Designing a minibinder against a bacterial CDP-ME kinase, change by change

The target is 4-diphosphocytidyl-2-C-methyl-D-erythritol kinase from Acidobacteriota, possibly one domain of the full protein.

Target sequence: MSGAARQARGAQVRALAKINLDLRVLAKRADGYHELRTIFQTISLADTLDISFTPGRKTSIDLDDPLGLPGNLAERAARLVMETLRVAGRVEIRLVKRIPMGAGLGGGSSDAAAVLLALPVLAGRRPDLATLCEMGQQLGSDVPFFLLGGRAVGIGRGSELFPLPDAPARPGLLVTPDVHVSTADAYERLSDRLDRPADKVFSFQSQAWAAGAGTQGENDFEAVVFEQHPRLAALKKRLKGAGAAAAMMTGSGSALFGLFGDREAAGRAFGRFGDEKRFRISLVGRGGYRSMWWRALGAHIDGRMWPPRSRYAR

Starting binder, 63 residues: MKELKNIIKFIYKILNKDQRKEFKKLLKELMKEFKKEKGKISKREFERKIKFQLFLFLFSVFN

Backbone model:
Amino acid sequence: MSGAARQARGAQVRALAKINLDLRVLAKRADGYHELRTIFQTISLADTLDISFTPGRKTSIDLDDPLGLPGNLAERAARLVMETLRVAGRVEIRLVKRIPMGAGLGGGSSDAAAVLLALPVLAGRRPDLATLCEMGQQLGSDVPFFLLGGRAVGIGRGSELFPLPDAPARPGLLVTPDVHVSTADAYERLSDRLDRPADKVFSFQSQAWAAGAGTQGENDFEAVVFEQHPRLAALKKRLKGAGAAAAMMTGSGSALFGLFGDREAAGRAFGRFGDEKRFRISLVGRGGYRSMWWRALGAHIDGRMWPPRSRYAR
Amino acid sequence: MKELKNIIKFIYKILNKDQRKEFKKLLKELMKEFKKEKGKISKREFERKIKFQLFLFLFSVFN
């Protein structure tokens, strides 16, 4: 057995969840997809991935996912990296899921992005941001957001991104009731009610942009989802009654979040939700997000910055 | 085209003075590329390329 075949390179990385600080769904486009306008924000709740790469002549990808879900985006991301970068070897991924699935938190997309950011580095490669974004787009509309983290405006299907400056970190509470909401069904129900043309003015960004310190945003899915699941409406009211400066459903649900003025207020609210599955969270800015990635992968980087910076055509 | 103009106005508002100078340079370069690409690709595809360049710029500035 050669020494090269035994030189595994590994890292433990965190795939952060996101919330939507604002979400608007516009009229269905001619291509069958709805135009979205949203503000994405990474939060501290995270899956953990242990990723290792051993150079070799043939590629094998082994994902240890306790849930065993077919078509896992993390495995698909690994395969895409190996194909795109033309590298070969054994990829081993152990996934610890903490982000509730199907709750509007983007865990699967974040797992995929984590593989896109980590695996190239472990394989000795440094694809540019454009290449990473192209791979992310193939895996899912939310995946590119997790390549940058922090706060960003998303338009189109949510994959056309415009990074925003970091805002002060805020403590929060995430409540994840055991209520399943089909994203497709939520879109369908909302589509029956929409009369806003896809070419409507991009006006919501000024409100969401001013919301740096917890200004209340809106989520268009709440109307149809709360009608179907009144418990979620009640949970939103409870969050506001517990002192949240902003309370909202994220994505198409079913998770709800509240943002608070300080850690003590969030802690008191946390104690009032013992009847629900809940998490203490904080907003994670892009600076903190990039530092997290650098700490996880810095040992494999020969003095270069990662995740990659971009140069716009100069 | 109206959507792209609104995005550009939005970006300009969130930039500081030095960042706005660099943004204006980018816009001039994109206009040159637009003239070269005119008629070679769809309007929709070109607008997507412009939006991606705007994304790359913002990511470099707010990183």

Every structure, contact and ranking described here is computed, not measured, so statements about binding are predictions and not laboratory results.

The first design makes three changes to the starting binder: F10I, L58I and F59N. F10 is on the binder's first helix, against V153 and L164 of the target. L58 and F59 are neighbors on the third helix: L58 rests on F162 and P163, while F59 touches L129, L148, P163 and R286. The design is predicted to diminish binding severely, and the starting binder remains the best design so far. The model no longer gives a reliable placement, so there are no new contacts to read. F59N swaps a large aromatic ring for a small polar group among mostly nonpolar neighbors, which may contribute, but the three changes cannot be separated here.

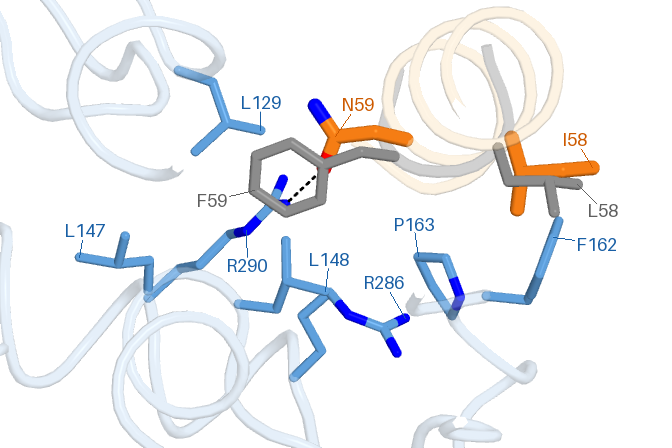
F59N and L58I near the target's L129, L148, F162, P163 and R286, with old side chains gray, new ones orange and target residues blue. Here and below, any dashes link polar atoms that lie close in one sampled model; the discussion ignores those that don't recur across predictions.

The next design tests a single change, Q53D, on the third helix. Q53 has only a glancing contact with Y312, in a target loop that also carries R311. This design ranks higher and becomes the best design so far. D53 forms a salt bridge with R311 and a hydrogen bond to Y312. Nearby, L56 gains contact with Y312, while F10 loses its contact with V153. The likely reason is charge: a negative side chain suits a position facing a positive arginine better than a neutral one does.

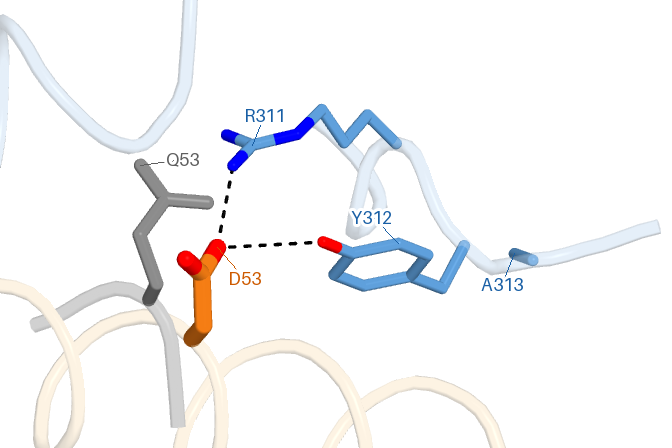
Q53D beside the target's loop residues R311, Y312 and A313.

With D53 in place, L56I is tried on the same helix. L56 lies against S310, R311 and Y312, and its backbone hydrogen-bonds to S310. The predicted loss of binding is large, and the Q53D design stays the best so far. No dependable placement comes back for I56, so its contacts cannot be compared. Leucine and isoleucine are equally greasy and equal in size, but isoleucine branches closer to the backbone. The position may therefore be sensitive to side-chain shape, though the contacts do not prove it.

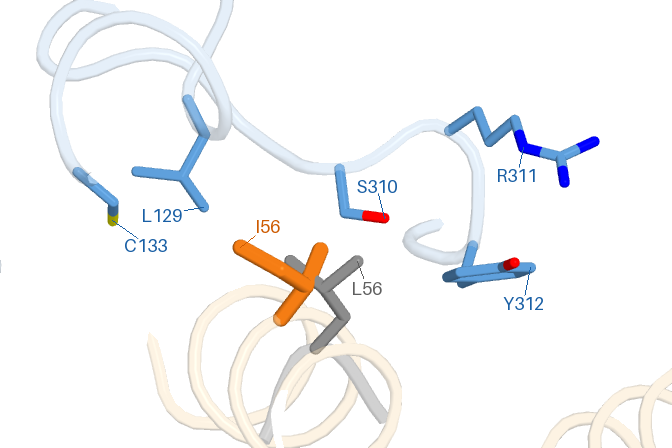
L56I near the target's L129, C133, S310, R311 and Y312.

Attention returns to the first helix with F10N. In the best design so far, F10 lies against W209 of the target. Replacing it with asparagine exchanges a large aromatic side chain for a smaller, polar one. The design is predicted to boost binding, and it becomes the new best, carrying Q53D and F10N. N10 still touches W209, and I11 and I14 now reach that tryptophan too. The smaller side chain may leave room for these neighbors to come closer.

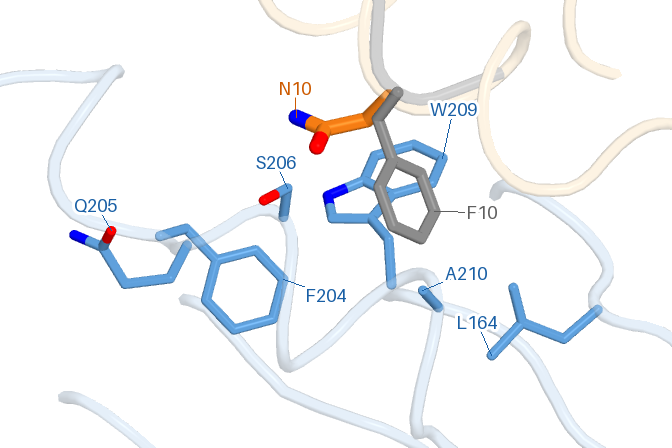
F10N near the target's L164, F204, S206 and W209.

N6Q lengthens a polar side chain one turn earlier on the first helix. N6 rests against F202, in a target loop. The design ranks level with the best so far, which is kept. Q6 has no lasting contact with the target, yet the prediction hardly moves. The contact between N6 and F202 therefore seems to contribute little.

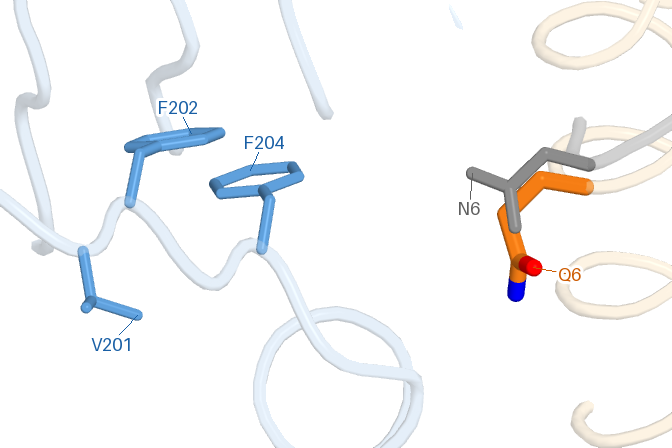
N6Q near the target's V201, F202 and F204.

S60D places a negative charge near the end of the third helix. S60 sits against Y312 and A313, close to R309. Despite a long list of new contacts, the predicted ranking is essentially unchanged, and S60 is retained. D60 forms a salt bridge with R309, and its side chain hydrogen-bonds to S310 and to the backbone of S310 and A313. In exchange, L56 loses R311, and F59 loses P163 and R286. Those losses may offset the new polar contacts.

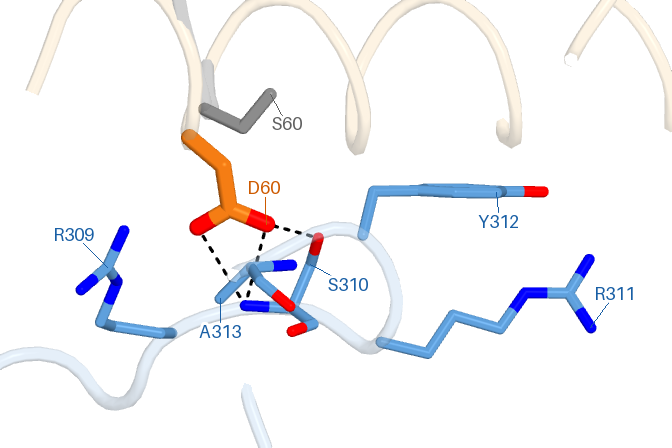
S60D near the target's R309, S310, Y312 and A313.

L58I now appears alone, without the other changes that accompanied it in the first design. L58 contacts F162 and P163, which lie on a target strand. The design ranks far lower, and L58 stays in the best design so far. I58 keeps P163 but loses F162, and nearby K51 loses its contact with F162 as well. Since the two side chains are equally greasy, the difference in shape is the likelier cause.

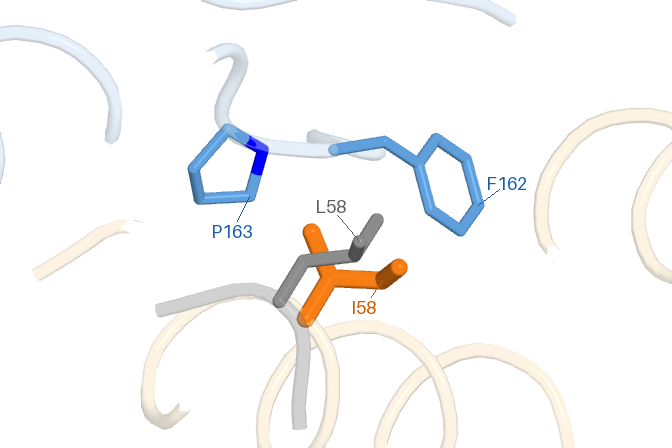
L58I against the target's F162 and P163.

E22T removes a negative charge from the second helix. E22 makes no lasting contact with the target. The outcome is a tie, so the best design so far is unchanged. T22 makes no lasting contact either, which fits a position with little influence on the interface.

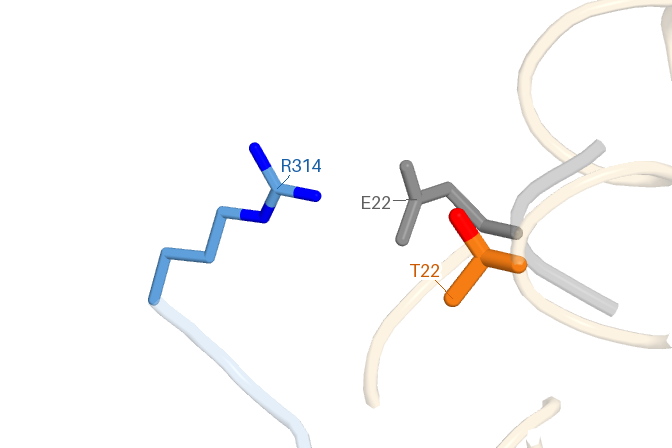
E22T on the binder's second helix, with the target's R314 drawn.

K2L, near the start of the first helix, trades a positive side chain for a greasy one. K2 has no settled partner on the target. Predicted binding is again about the same, and K2 is kept. L2 finds no partner either, so greasiness alone gains nothing visible here.

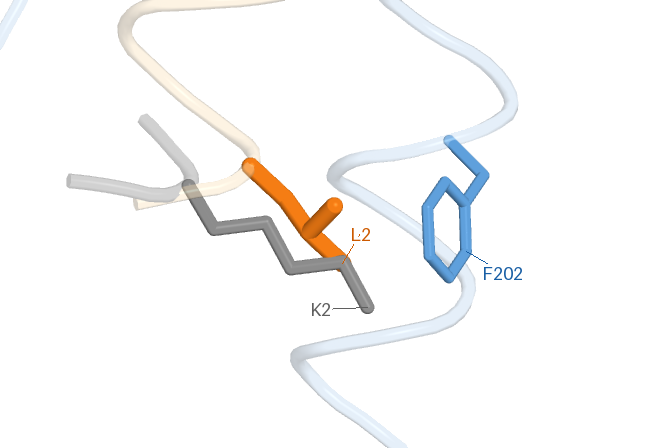
K2L at the start of the binder's first helix, near the target's F202.

Three changes come together next: K2M, E3H and F57L. K2 is free of the target, E3 lies uncomfortably close to the like-charged E35, and F57 only brushes S310 and Y312. The design ranks lower, and the best design so far carries on without these changes. M2 and H3 make no lasting contacts, while L57 now rests on Y312. I14 gains L164 and F62 gains P163, but K51 loses F162 and the backbone of F62 loses its hydrogen bond to R286. Those last two losses may matter, but the result cannot be assigned to any one change.

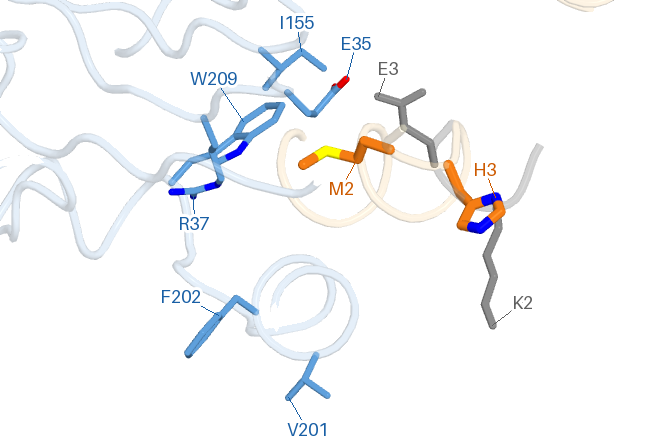
E3H and K2M near the target's E35, R37, F202 and W209.

Another triple follows: K2R, N10R and K51I. K2 still has no target contact, and N10 touches W209. K51, on the third helix, forms a salt bridge with E160 and lies along F162. The design is predicted to be far weaker, and none of its changes is carried forward. The model does not settle on a trustworthy placement. Isoleucine cannot replace lysine's charge opposite E160, a plausible part of the problem, but N10R also puts a long, charged side chain at a sensitive position, and the design does not separate them.

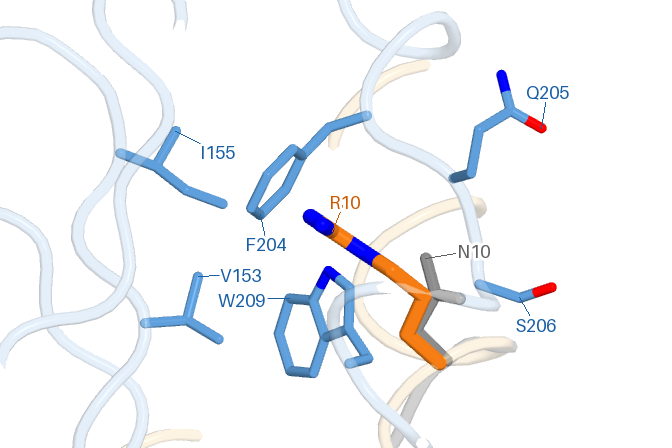
N10R laid onto the earlier design's placement, near the target's V153, I155, S206 and W209.

The following design combines L26F, F55M and N63S. L26, on the second helix, touches Y312. F55, on the third, sits among L129, C133, L148, L161 and P163, and N63, at the binder's end, hydrogen-bonds to R290. Together the changes rank higher, making this the new best design so far, with Q53D and F10N still in place. F26 keeps Y312, M55 keeps L148, L161 and P163 but gives up L129 and C133, and S63 only grazes R286 and R290. An aromatic ring beside Y312 and a flexible, greasy methionine both suit their surroundings, but the gain belongs to the set, not to any one member.

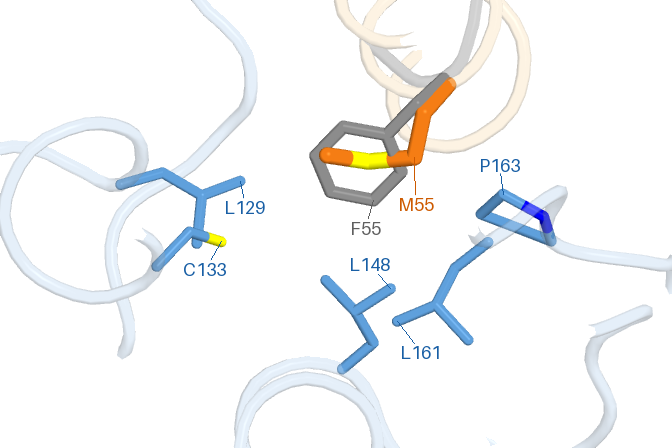
F55M near the target's L129, C133, L148, L161 and P163.

Starting from that new best, M55E, S60F and F62K are introduced together. M55 sits in the greasy patch of L148, L161 and P163, and S60 touches Y312 and A313. F62 covers L164 and P165, with its backbone hydrogen-bonded to R286. The predicted drop is large, and the best design so far is unchanged. No reliable placement remains to show new contacts. M55E and F62K both put charge where the target offers mainly greasy side chains, a likely source of trouble, although S60F may contribute too.

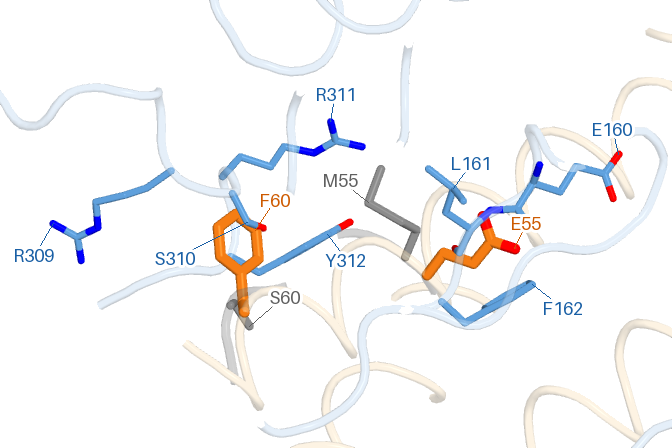
S60F and M55E laid onto the earlier design's placement, near the target's E160, L161, F162, R309 and Y312.

F52N, D53V and F62Y form another set on the third helix. F52 rests on A130 and C133 of a target helix, D53 holds R311 and Y312, and F62 again covers L164 and P165. This design ranks lower, so F52, D53 and F62 all stay. N52 loses its target contacts, and V53 keeps Y312 but not the salt bridge or hydrogen bond. Y62 preserves every contact F62 had, including the backbone hydrogen bond to R286. The visible losses therefore lie mostly with the other two changes, though their separate effects are unknown.

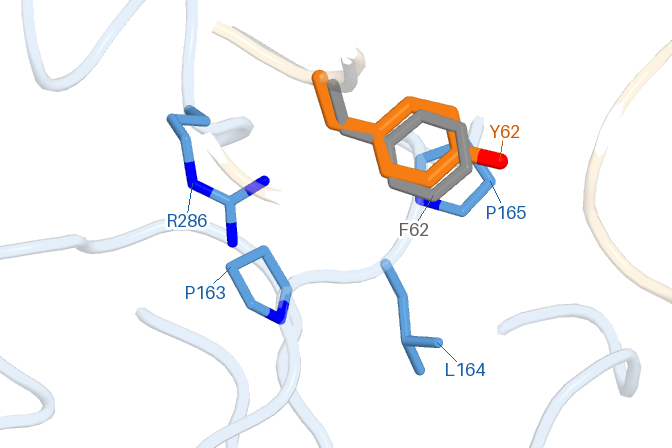
F62Y near the target's P163, L164, P165 and R286.

N6M puts a longer, greasy side chain where N6 touches F202. The outcome is a near tie, and N6 remains. M6 still contacts F202, E3 now reaches it too, and N10 gains S206. These extra contacts do not translate into a better prediction, and nothing in them explains why.

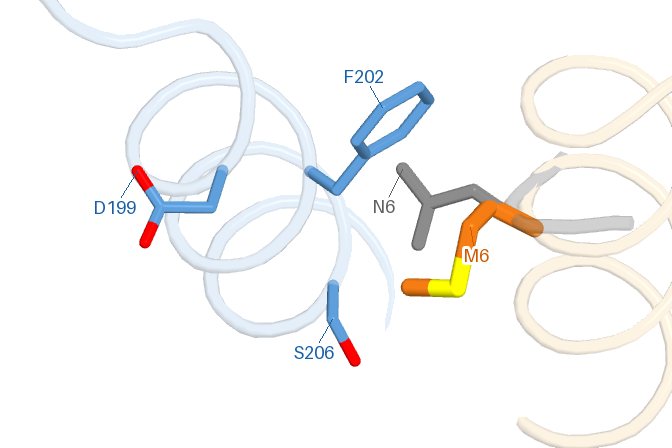
N6M near the target's D199, F202 and S206.

K2R keeps the positive charge at position 2 but changes its shape. K2 has no lasting target contact. The design performs on a par with the best so far, and the change is not adopted. R2 just grazes D199, an oppositely charged residue, so the attraction is probably too slight to register.

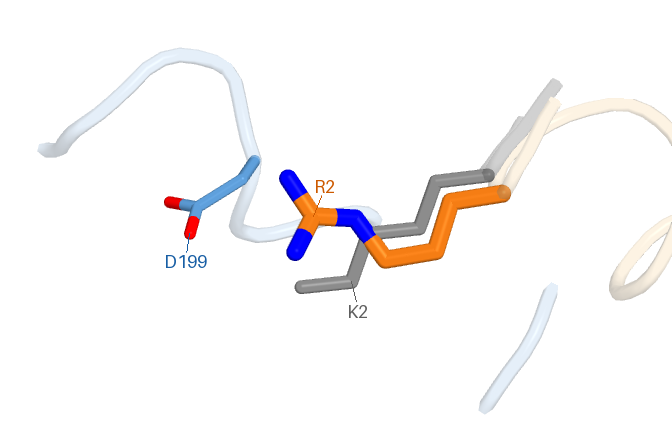
K2R near the target's D199.

N6Q returns, now combined with E47K and V61L on the third helix. N6 touches F202, while E47 and V61 have no lasting target contacts. The ranking again barely shifts, and the best design so far stands. Q6 only skims F202, K47 and L61 remain without partners, and F59 loses R309. Most of these changes fall away from the main contacts, which fits the small effect.

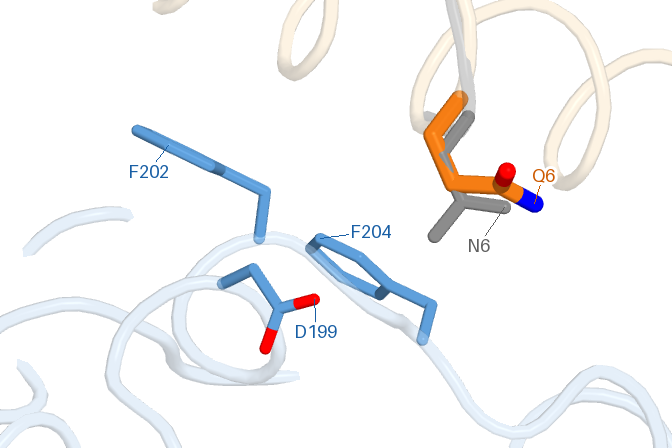
N6Q near the target's D199, F202 and F204.

The overall best is therefore the design carrying F10N, L26F, Q53D, F55M and N63S, which is predicted to bind far better than the starting binder.

Best binder sequence: MKELKNIIKNIYKILNKDQRKEFKKFLKELMKEFKKEKGKISKREFERKIKFDLMLFLFSVFS

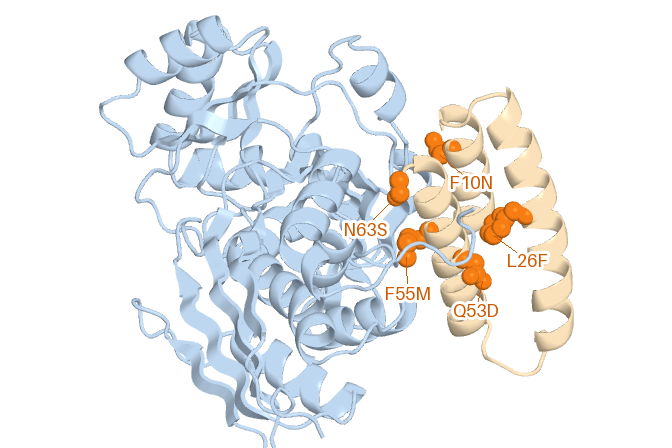
The whole complex, with the target pale blue, the binder pale orange and the side chains that differ from the start shown as orange spheres.

Taken together, the predictions favor a binder whose third helix carries most of the interface. Leucine is the safest choice at 58, against F162 and P163, and at 56, beside S310, R311 and Y312; isoleucine ranks far lower at each when tried alone. Position 53 favors a negative side chain facing R311. Position 51 probably wants to stay positive opposite E160, although its loss was tested only alongside other changes.

Positions 52, 55, 59 and 62 appear to need greasy side chains, with methionine acceptable at 55 and tyrosine able to preserve the contacts at 62. Polar or charged replacements there appear only in sets that rank lower, so the warning is reasonable but not isolated. At 60, serine is sufficient, and an added negative charge brings contacts without a better ranking.

On the first helix, asparagine is favored over phenylalanine at 10, near W209, while arginine there is a doubtful choice. Positions 2 and 6 tolerate variety, as does 22 on the second helix in its one test. An aromatic residue at 26 suits Y312 as part of a successful set. The main things to avoid are reshaping the leucines at 56 and 58, putting charge into the greasy patch around L148, L161 and P163, and counting new contacts as gains when others are lost in exchange.